# Reading a nanobody interface with SUMO, edit by edit

The starting design was a 120-residue nanobody (VHH) that sat with its CDR2 along a strand edge of the small ubiquitin-related modifier (SUMO) from Digenea, reaching across to the neighbouring helix. All structures and outcomes here were predicted computationally, and none was checked by experiment.

Target sequence: MADSANKEAPSEHINIKVQGQEGSIIHFKIRKNTPLRKLMLAYCERLGLKQPSVRFIFDGNSVHETDTPASLEMEENDTIEVFQTQTGGL

Starting design: EVQLVESGGGVVQPGGSLRLSCAASGFVGYIGIDYWYRQAAGIERELIASILDEEVELYVDSVKGRFTISRDNSENTMYLQMNSLRAEDTGLYYCAALVGRSPYGFELYWGQGTLVTVSS

In silico complex, binder last:
């Protein structure tokens, strides 16, 4: 379903920074109730990374695909850190 | 066959605005991720913005706050609204779409590019 714009009570958007190990920053605008798997997918496709080869960390904890900005209680301009694993696999 | 056609490029003064369009046709197994890239002379093509299902927008630092990506699924068209244009924004702008139905069946399709020139 690609018709989310027709919802009666739209969720708030939040700007999130995603910072790579080299210090690069990618800015995301995402709804607070959107699963972060979509952010992870968009980030990894940008870099040609396979998702199993990276870890997303917020506030010292792993970000899971079913987490949302709301469930993690993220605030405007919070940062998710990305680390590549040594054994990324397929 | 998948086709992407960009339009809306042109010559504009610094501080000006342009809106680029990318019309898509021929998609099979589309997964809802679209991209804008740009290429300045002598430089590799760089991703500047992306949109997933109208739910997630991605921007690189150099365009954040000035460019807005959007998508009209009823018209199968993606847009890039470019405001506060600067001379360094000059280049060929390409839209791209990721097509497929699985993580390993994806292909990236490109448009032909539309030229944006920002000069005083």
């Amino acid at each position: 379903m690609a018709d989310s714009a027709n919802k009666e009570a739209p969720s708030e958007h939040i700007n999130i920074k995603v910072q790579g190990q080299e210090g690069s920053i990618i800015h995301f605008k995402i709804r607070k109730n959107t699963p972060l798997r979509k952010l992870m997918l968009a980030y990894c496709e940008r870099l040609g990374l396979k998702q199993p080869s990276v870890r997303f960390i917020f506030d010292g904890n792993s970000v899971h695909e079913t987490d949302t900005p709301a469930s993690l209680e993220m605030e405007e301009n919070d940062t998710i850190e990305v680390f590549q694993t040594q054994t990324g696999g397929l | 066959e998948v086709q992407l056609v960009e339009s809306g490029g042109g010559v504009v003064q610094p501080g000006g605005s342009l809106r680029l369009s990318c019309a898509a046709s021929g998609f099979v197994g589309y997964i809802g991720i679209d991209y804008w890239y740009r290429q300045a002379a002598g430089i590799e093509r760089e991703l500047i913005a992306s949109i997933l299902d109208e739910e997630v927008e991605l921007y690189v630092d150099s365009v954040k706050g000035r460019f807005t990506i959007s998508r009209d699924n009823s018209e199968n068209t993606m847009y890039l609204q470019m405001n506060s244009l600067r001379a360094e924004d000059t280049g060929l702008y390409y839209c791209a779409a990721l097509v497929g139905r699985s993580p390993y069946g994806f292909e990236l399709y490109w448009g032909q590019g539309t030229l944006v020139t920002v000069s005083s």

Residues are numbered sequentially along each chain, without an antibody numbering scheme. Binder E57 and Y59 made main-chain hydrogen bonds with target K29 and H27, while framework D61 and K64 hydrogen-bonded to target H27 and N15. Between strand and helix, binder V56 lay against target F28, I30 and K38, and binder L58 against target I26, F28, A42 and R46.

On the helix, target K38 was flanked by binder L52 and by salt bridges from D53 and E55. Binder I33, L98 and L47 rested on target L41, E45 and R46, respectively. Each variant was built on, and compared with, the best design so far, the incumbent.

## L52Y and E55T

The first variant changed two CDR2 neighbours of target K38: L52, which leaned against it, and E55, which also paired with its charge. It ranked far worse, and the starting design stayed. The binder could not be placed reliably. A bulky ring might have crowded the lysine, and threonine could not supply a salt bridge, but the two effects were not separable.

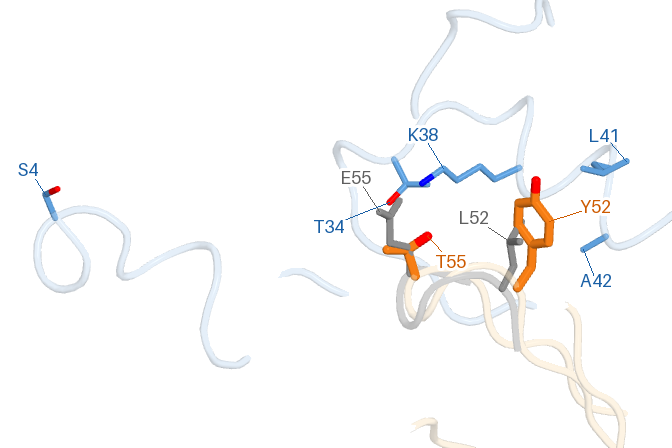
L52Y and E55T, with old side chains in gray, new ones in orange, and target residues including T34, K38 and L41 in blue. The close-ups each come from a single predicted structure, whose polar contacts are dashed; the text follows the consensus of the predictions, so the two can differ.

## L58F and Y59K

Further along CDR2, L58 occupied the patch around target I26 and F28, and Y59 paired its backbone with target H27. The predicted effect of replacing both was negative. No dependable binding geometry emerged, so a poor fit of the rigid phenylalanine was only one possibility, alongside the exchange of tyrosine for a charged residue.

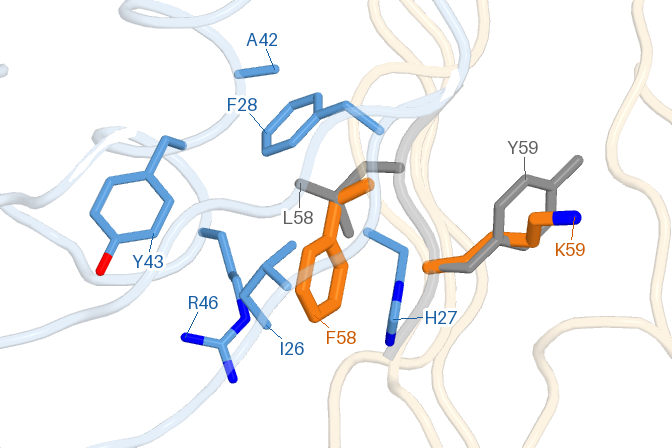
L58F and Y59K overlaid on the earlier pose, near target I26, H27, F28 and R46.

## G32Q

G32 in CDR1 had no persistent contact with the target. With glutamine there, the design ranked far better and became the incumbent. Q32 made no lasting contact either, and binder L52 eased away from target K38, so the contacts did not explain the gain. Replacing a flexible glycine may have restricted the loop to a more suitable shape.

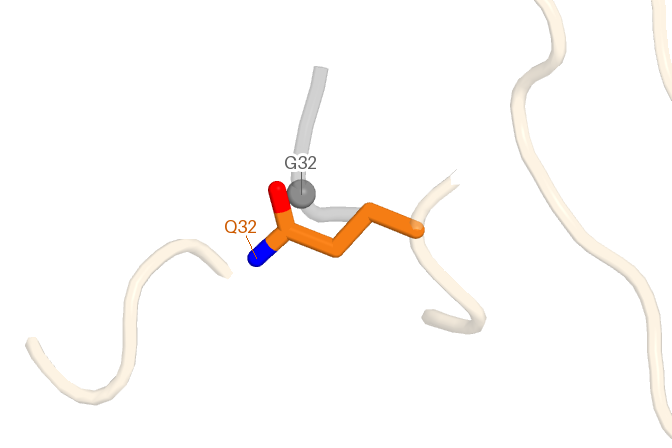
G32Q, with the old binder overlaid on the new pose and no target residue close enough to draw.

## V28T, D53L and E54T

Binder V28 in CDR1 lay clear of the target. In CDR2, D53 formed a salt bridge with target K38, and E54 grazed target H13 and R31. Changing all three was predicted to be very harmful, and the edits were dropped. The binder's placement became uncertain. Removing two acids beside basic target residues was a plausible cause, though no edit was isolated.

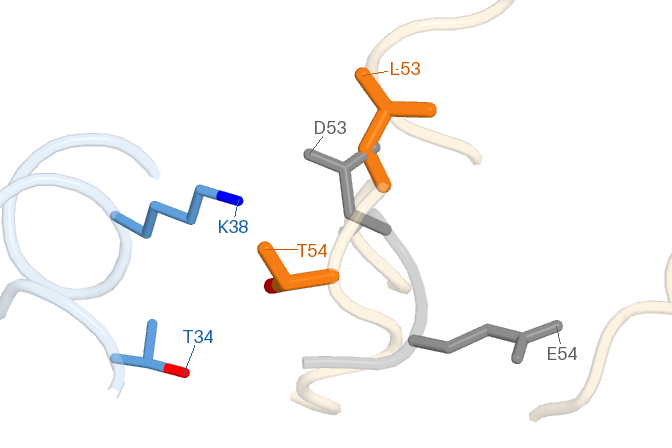
D53L and E54T overlaid on the earlier pose, beside target T34 and K38.

## L58Q

In the incumbent, binder L58 nestled against target I26, F28 and A42. The modelled interface deteriorated sharply with glutamine. Yet Q58 touched target I26, F28 and R46 and hydrogen-bonded to the A42 backbone, while binder L52 regained target K38 and binder E55 bonded to target T34. Burying a polar amide in this greasy patch probably cost more than the added contacts repaid.

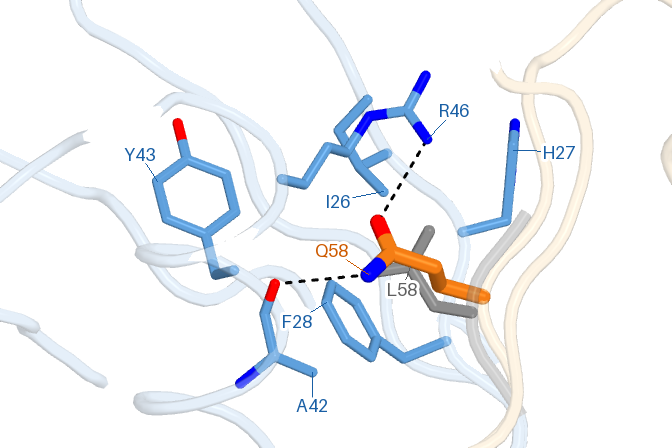
L58Q among target I26, F28, A42 and R46.

## E55Y and E57V

Binder E55 made a main-chain bond with target R31 and a salt bridge with K38; binder E57 paired with and lay along target K29. The double edit ranked far worse, leaving the G32Q design in place. No trustworthy complex was obtained. Both new residues could in principle keep the backbone bonds, so lost negative charge seemed a likelier explanation.

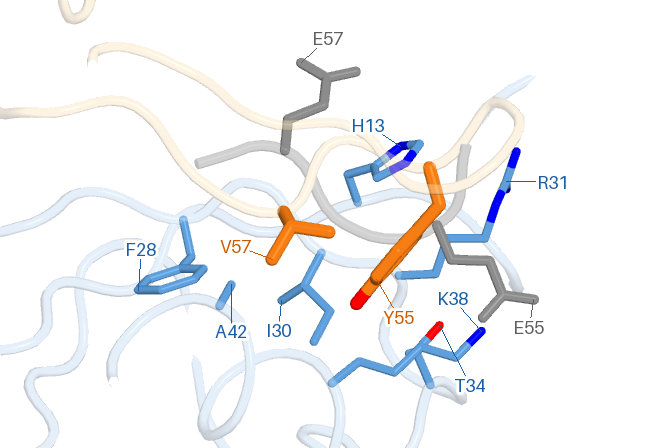
E55Y and E57V overlaid on the earlier pose, near target H13, R31, T34 and K38.

## L52I and L58M

These CDR2 edits kept both positions hydrophobic. L52 only skimmed target K38, whereas L58 sat against target I26, F28 and A42. The variant ranked better, and both edits were carried forward. I52 now met target A42, and M58 reached target I26, F28 and R46. The pair may have shared the surface more comfortably, but neither could be credited alone.

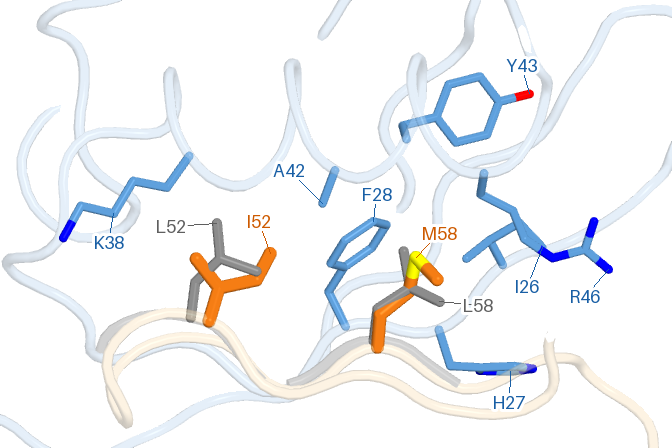
L52I and L58M beside target I26, F28, K38, A42 and R46.

## I52L and D53L

Binder I52, lying on target A42, went back to leucine, and D53 gave up the carboxylate that paired with target K38. The predicted effect was strongly negative. L52 contacted target K38 and L41, but L53 found no regular partner. At target E45, binder I33 gained contact and F106 lost it. The missing charge probably mattered, although the reversion could also have contributed.

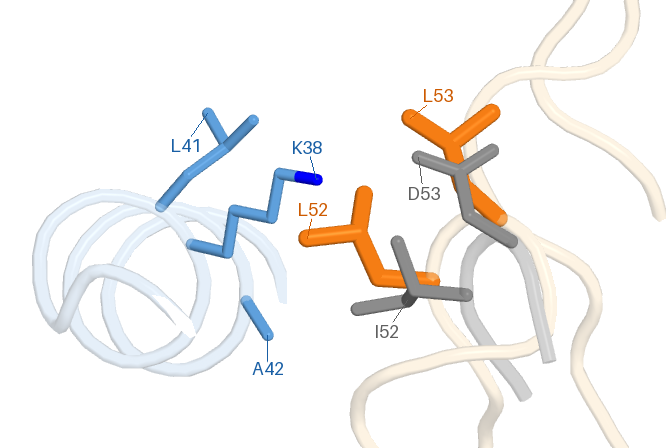
I52L and D53L near target K38, L41 and A42.

## E55Y and F106K

Binder E55 rested on target T34 while bridging to K38, and F106 in CDR3 covered target E45. This variant fell far below the incumbent. Y55 still lay against T34 but had no salt bridge, and K106 did not engage the target. Each edit had removed an interaction, so either could have been responsible.

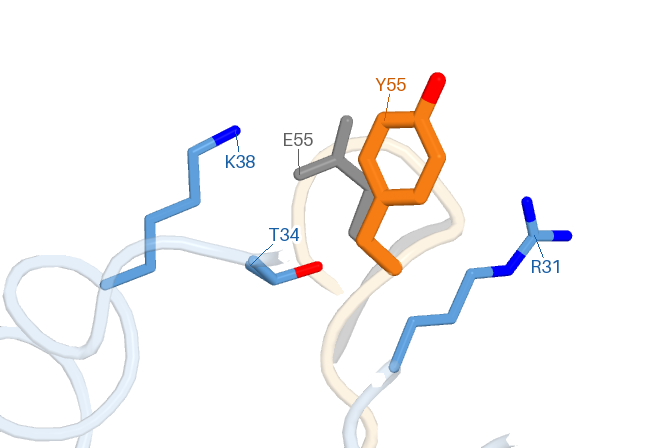
E55Y beside target R31, T34 and K38.

## F106K

Next, F106K was made alone, replacing the ring that lay on target E45. It ranked worse and was not kept. The lysine formed no stable pair with E45 despite its opposite charge, and a new contact between binder I52 and target K38 did not compensate. Lost packing was the likely cost. The larger drop in the preceding variant suggested that E55Y had done additional harm.

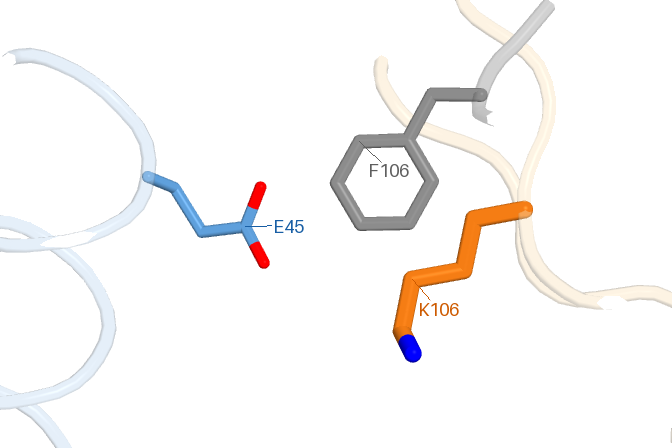
F106K next to target E45.

## M58Q

Binder M58 spanned target I26, F28 and R46. Glutamine, similar in length but polar, was predicted to be very harmful. It kept those neighbours and again bonded to the backbone of target A42, while binder K64 lost its hydrogen bond to target N15. Glutamine had now lost to both leucine and methionine in single edits, strengthening the inference that this site favored a nonpolar side chain.

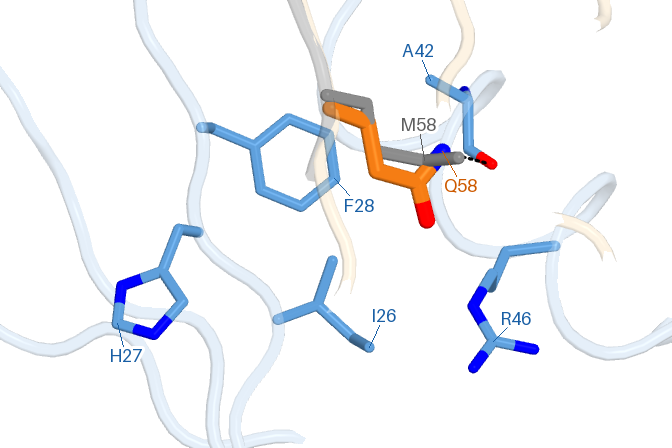
M58Q among target I26, F28, A42 and R46.

## D53Q and E57W

Two CDR2 acids were replaced: D53, the partner of target K38, and E57, which ran alongside target K29. The modelled interface deteriorated greatly. Q53 merely brushed K38, and binder F106 slipped off target E45. W57 preserved the K29 contacts and added target H13, but the extra surface apparently could not make up for weaker charge complementarity.

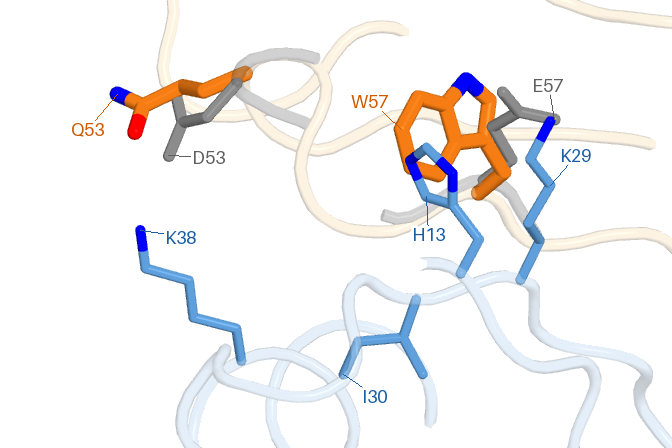
D53Q and E57W near target H13, K29, I30 and K38.

## V56E and E57Q

Binder V56 was tucked against target F28, I30 and K38, next to the pairing of binder E57 with target K29. Together the edits shifted an acid one position along CDR2. The variant ranked far worse and had no well-defined docking. Neighbouring strand residues point in opposite directions, so the shift probably aimed a charge at the hydrophobic patch, though E57Q may have shared the blame.

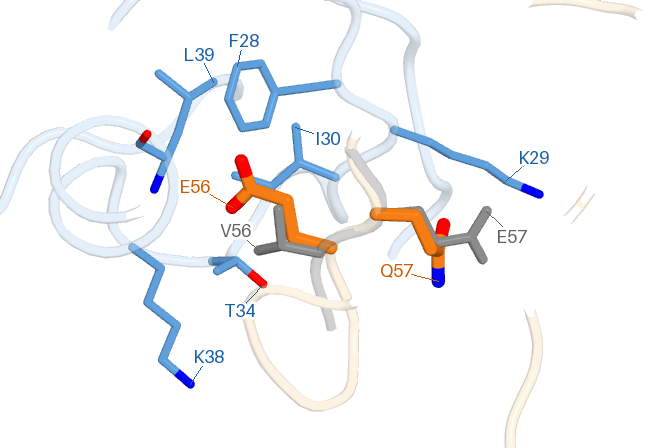
V56E and E57Q overlaid on the earlier pose, beside target F28, K29, I30 and K38.

## Y35D and Y59L

Y35 in CDR1 hydrogen-bonded to target E45, and Y59 in CDR2 made its main-chain bond with target H27. Replacing both tyrosines had a strongly negative predicted effect. L59 retained the backbone bond, while D35 turned to a salt bridge with target R46. The lost E45 bond, or lost support from either ring, may have outweighed that new pairing.

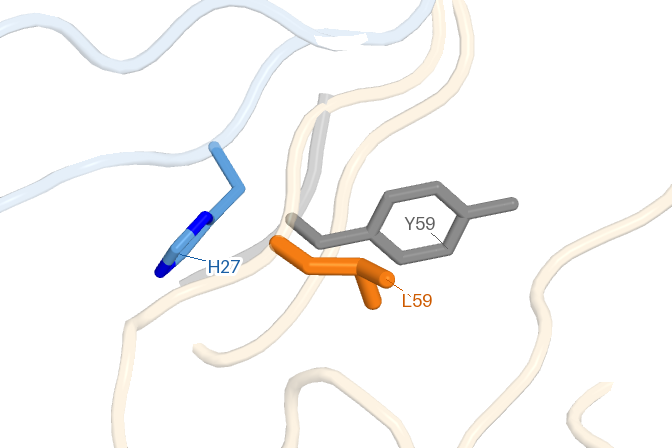
Y59L beside target H27.

## I33Y

By this stage, I33 in CDR1 had no sustained contact with the target. With tyrosine, the design ranked far worse, so isoleucine stayed. Y33 only grazed target L41 and E45, and binder F106 lost its contact with E45. The larger ring may have disturbed the neighbouring loop without seating well itself.

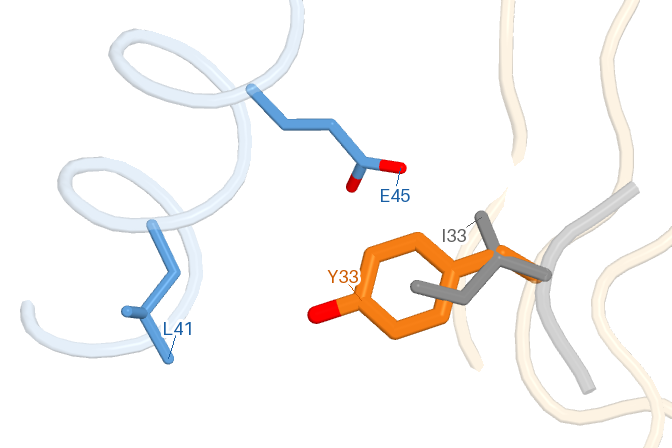
I33Y near target L41 and E45.

## E54D and F106I

Binder E54, in slight contact with target R31, was shortened, and F106, lying over target E45, became isoleucine. The modelled interface improved, giving a new incumbent. D54 had no regular target partner, and I106 kept the E45 contact that lysine had lost. A ring therefore seemed unnecessary at 106, but the contacts did not reveal why the pair helped.

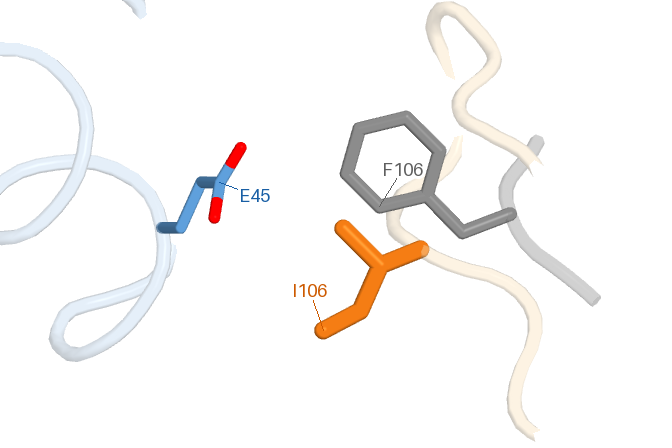
F106I next to target E45.

## D34E, D54E and L98K

This variant changed one residue in each CDR, none of them then in lasting contact with the target, and restored glutamate at 54. The combination was predicted to be helpful and was adopted. E34 stayed out of contact, K98 formed a salt bridge with target E45, and E54 made backbone hydrogen bonds to target H13 and R31, plus a salt bridge with R31.

Binder I52 also gained target K38. In exchange, binder D53 lost its bridge to K38, and binder R101 and I106 lost their bridge and packing, respectively, with target E45. The rearranged charge pairs probably suited the target better overall, although no edit was isolated.

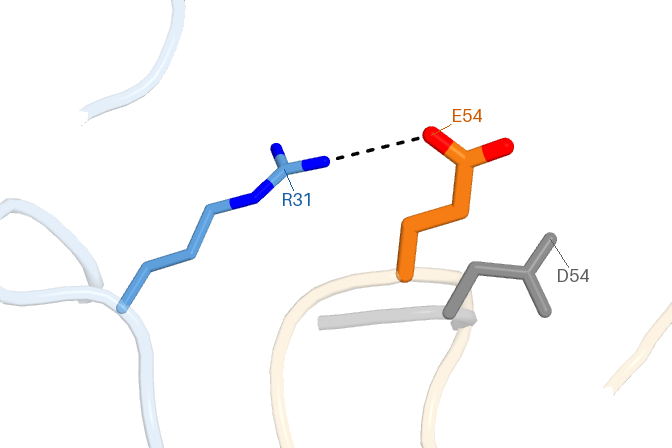
D54E beside target R31.

## I52L and G100L

Binder I52 now leaned on target K38, while G100 in CDR3 did not engage the target. Leucine at both positions ranked worse and was discarded. L52 kept the K38 contact, and L100 found none. Binder D53 recovered its salt bridge, but E54 lost its bond to target H13 and its bridge to R31. A shift in CDR2 or reduced freedom in CDR3 could have accounted for the decline.

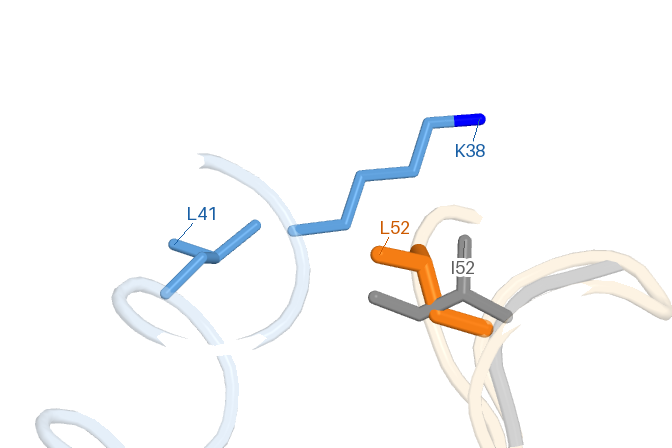
I52L near target K38 and L41.

## G29H, I33F and I52L

In CDR1, G29 was clear of the target and I33 lightly touched target A42 and E45; in CDR2, I52 lay on target K38. The triple edit ranked far worse. H29 remained unengaged, F33 pressed against target L41, A42 and E45, and L52 met target K38 and L41. However, framework E46 and L47 lost their polar links to target R46, and binder E54 lost its bond to target H13. Extra bulk against the helix may have displaced the binder, consistent with the I33Y result.

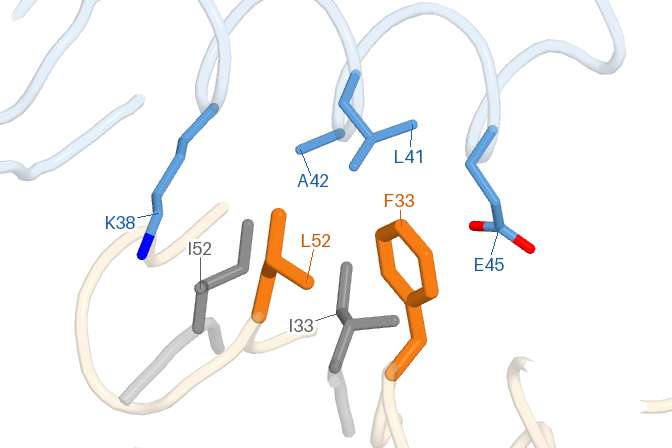
I33F and I52L beside target K38, L41, A42 and E45.

## The design with G32Q, D34E, L52I, L58M, L98K and F106I

The best design overall carried these six net edits. It ranked far better than the start, and its interface was predicted with confidence.

Final design: EVQLVESGGGVVQPGGSLRLSCAASGFVGYIQIEYWYRQAAGIERELIASIIDEEVEMYVDSVKGRFTISRDNSENTMYLQMNSLRAEDTGLYYCAAKVGRSPYGIELYWGQGTLVTVSS

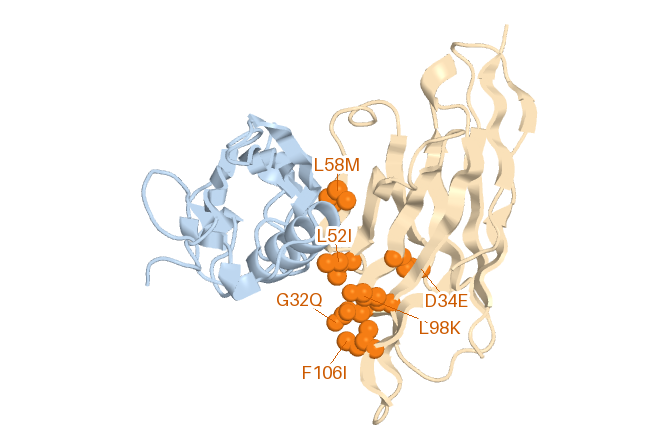
The whole final complex, with the target in pale blue, the binder in pale orange and side chains that differ from the start as orange spheres.

## What this target wants from a binder

The predictions favored a CDR2 laid along the target's strand, with the backbones of binder 55, 57 and 59 paired to target R31, K29 and H27. Nonpolar side chains filled the space between strand and helix: valine at 56 on target F28 and I30, and methionine at 58 on target I26, F28 and R46, accompanied by isoleucine at 52.

Around that core, they favored an acidic CDR2 facing target K29, R31 and K38, especially glutamate at 55. Every variant that removed an acid at 53, 55 or 57 ranked far worse, although all carried other edits and the final design did without the D53 salt bridge. Binder Y35 and K98 supplied a hydrogen bond and a positive charge to target E45. Framework E46, L47 and V60 held target R46, while D61 and K64 held target H27 and N15. Glutamine was strongly preferred to glycine at binder 32, even without direct contact.

The predictions argued against a polar residue at binder 58 and probably 56, an aromatic ring at 33, lysine at 106, and stripping negative charge from CDR2. Extra contacts alone were a poor guide, since several variants gained them and still ranked far worse.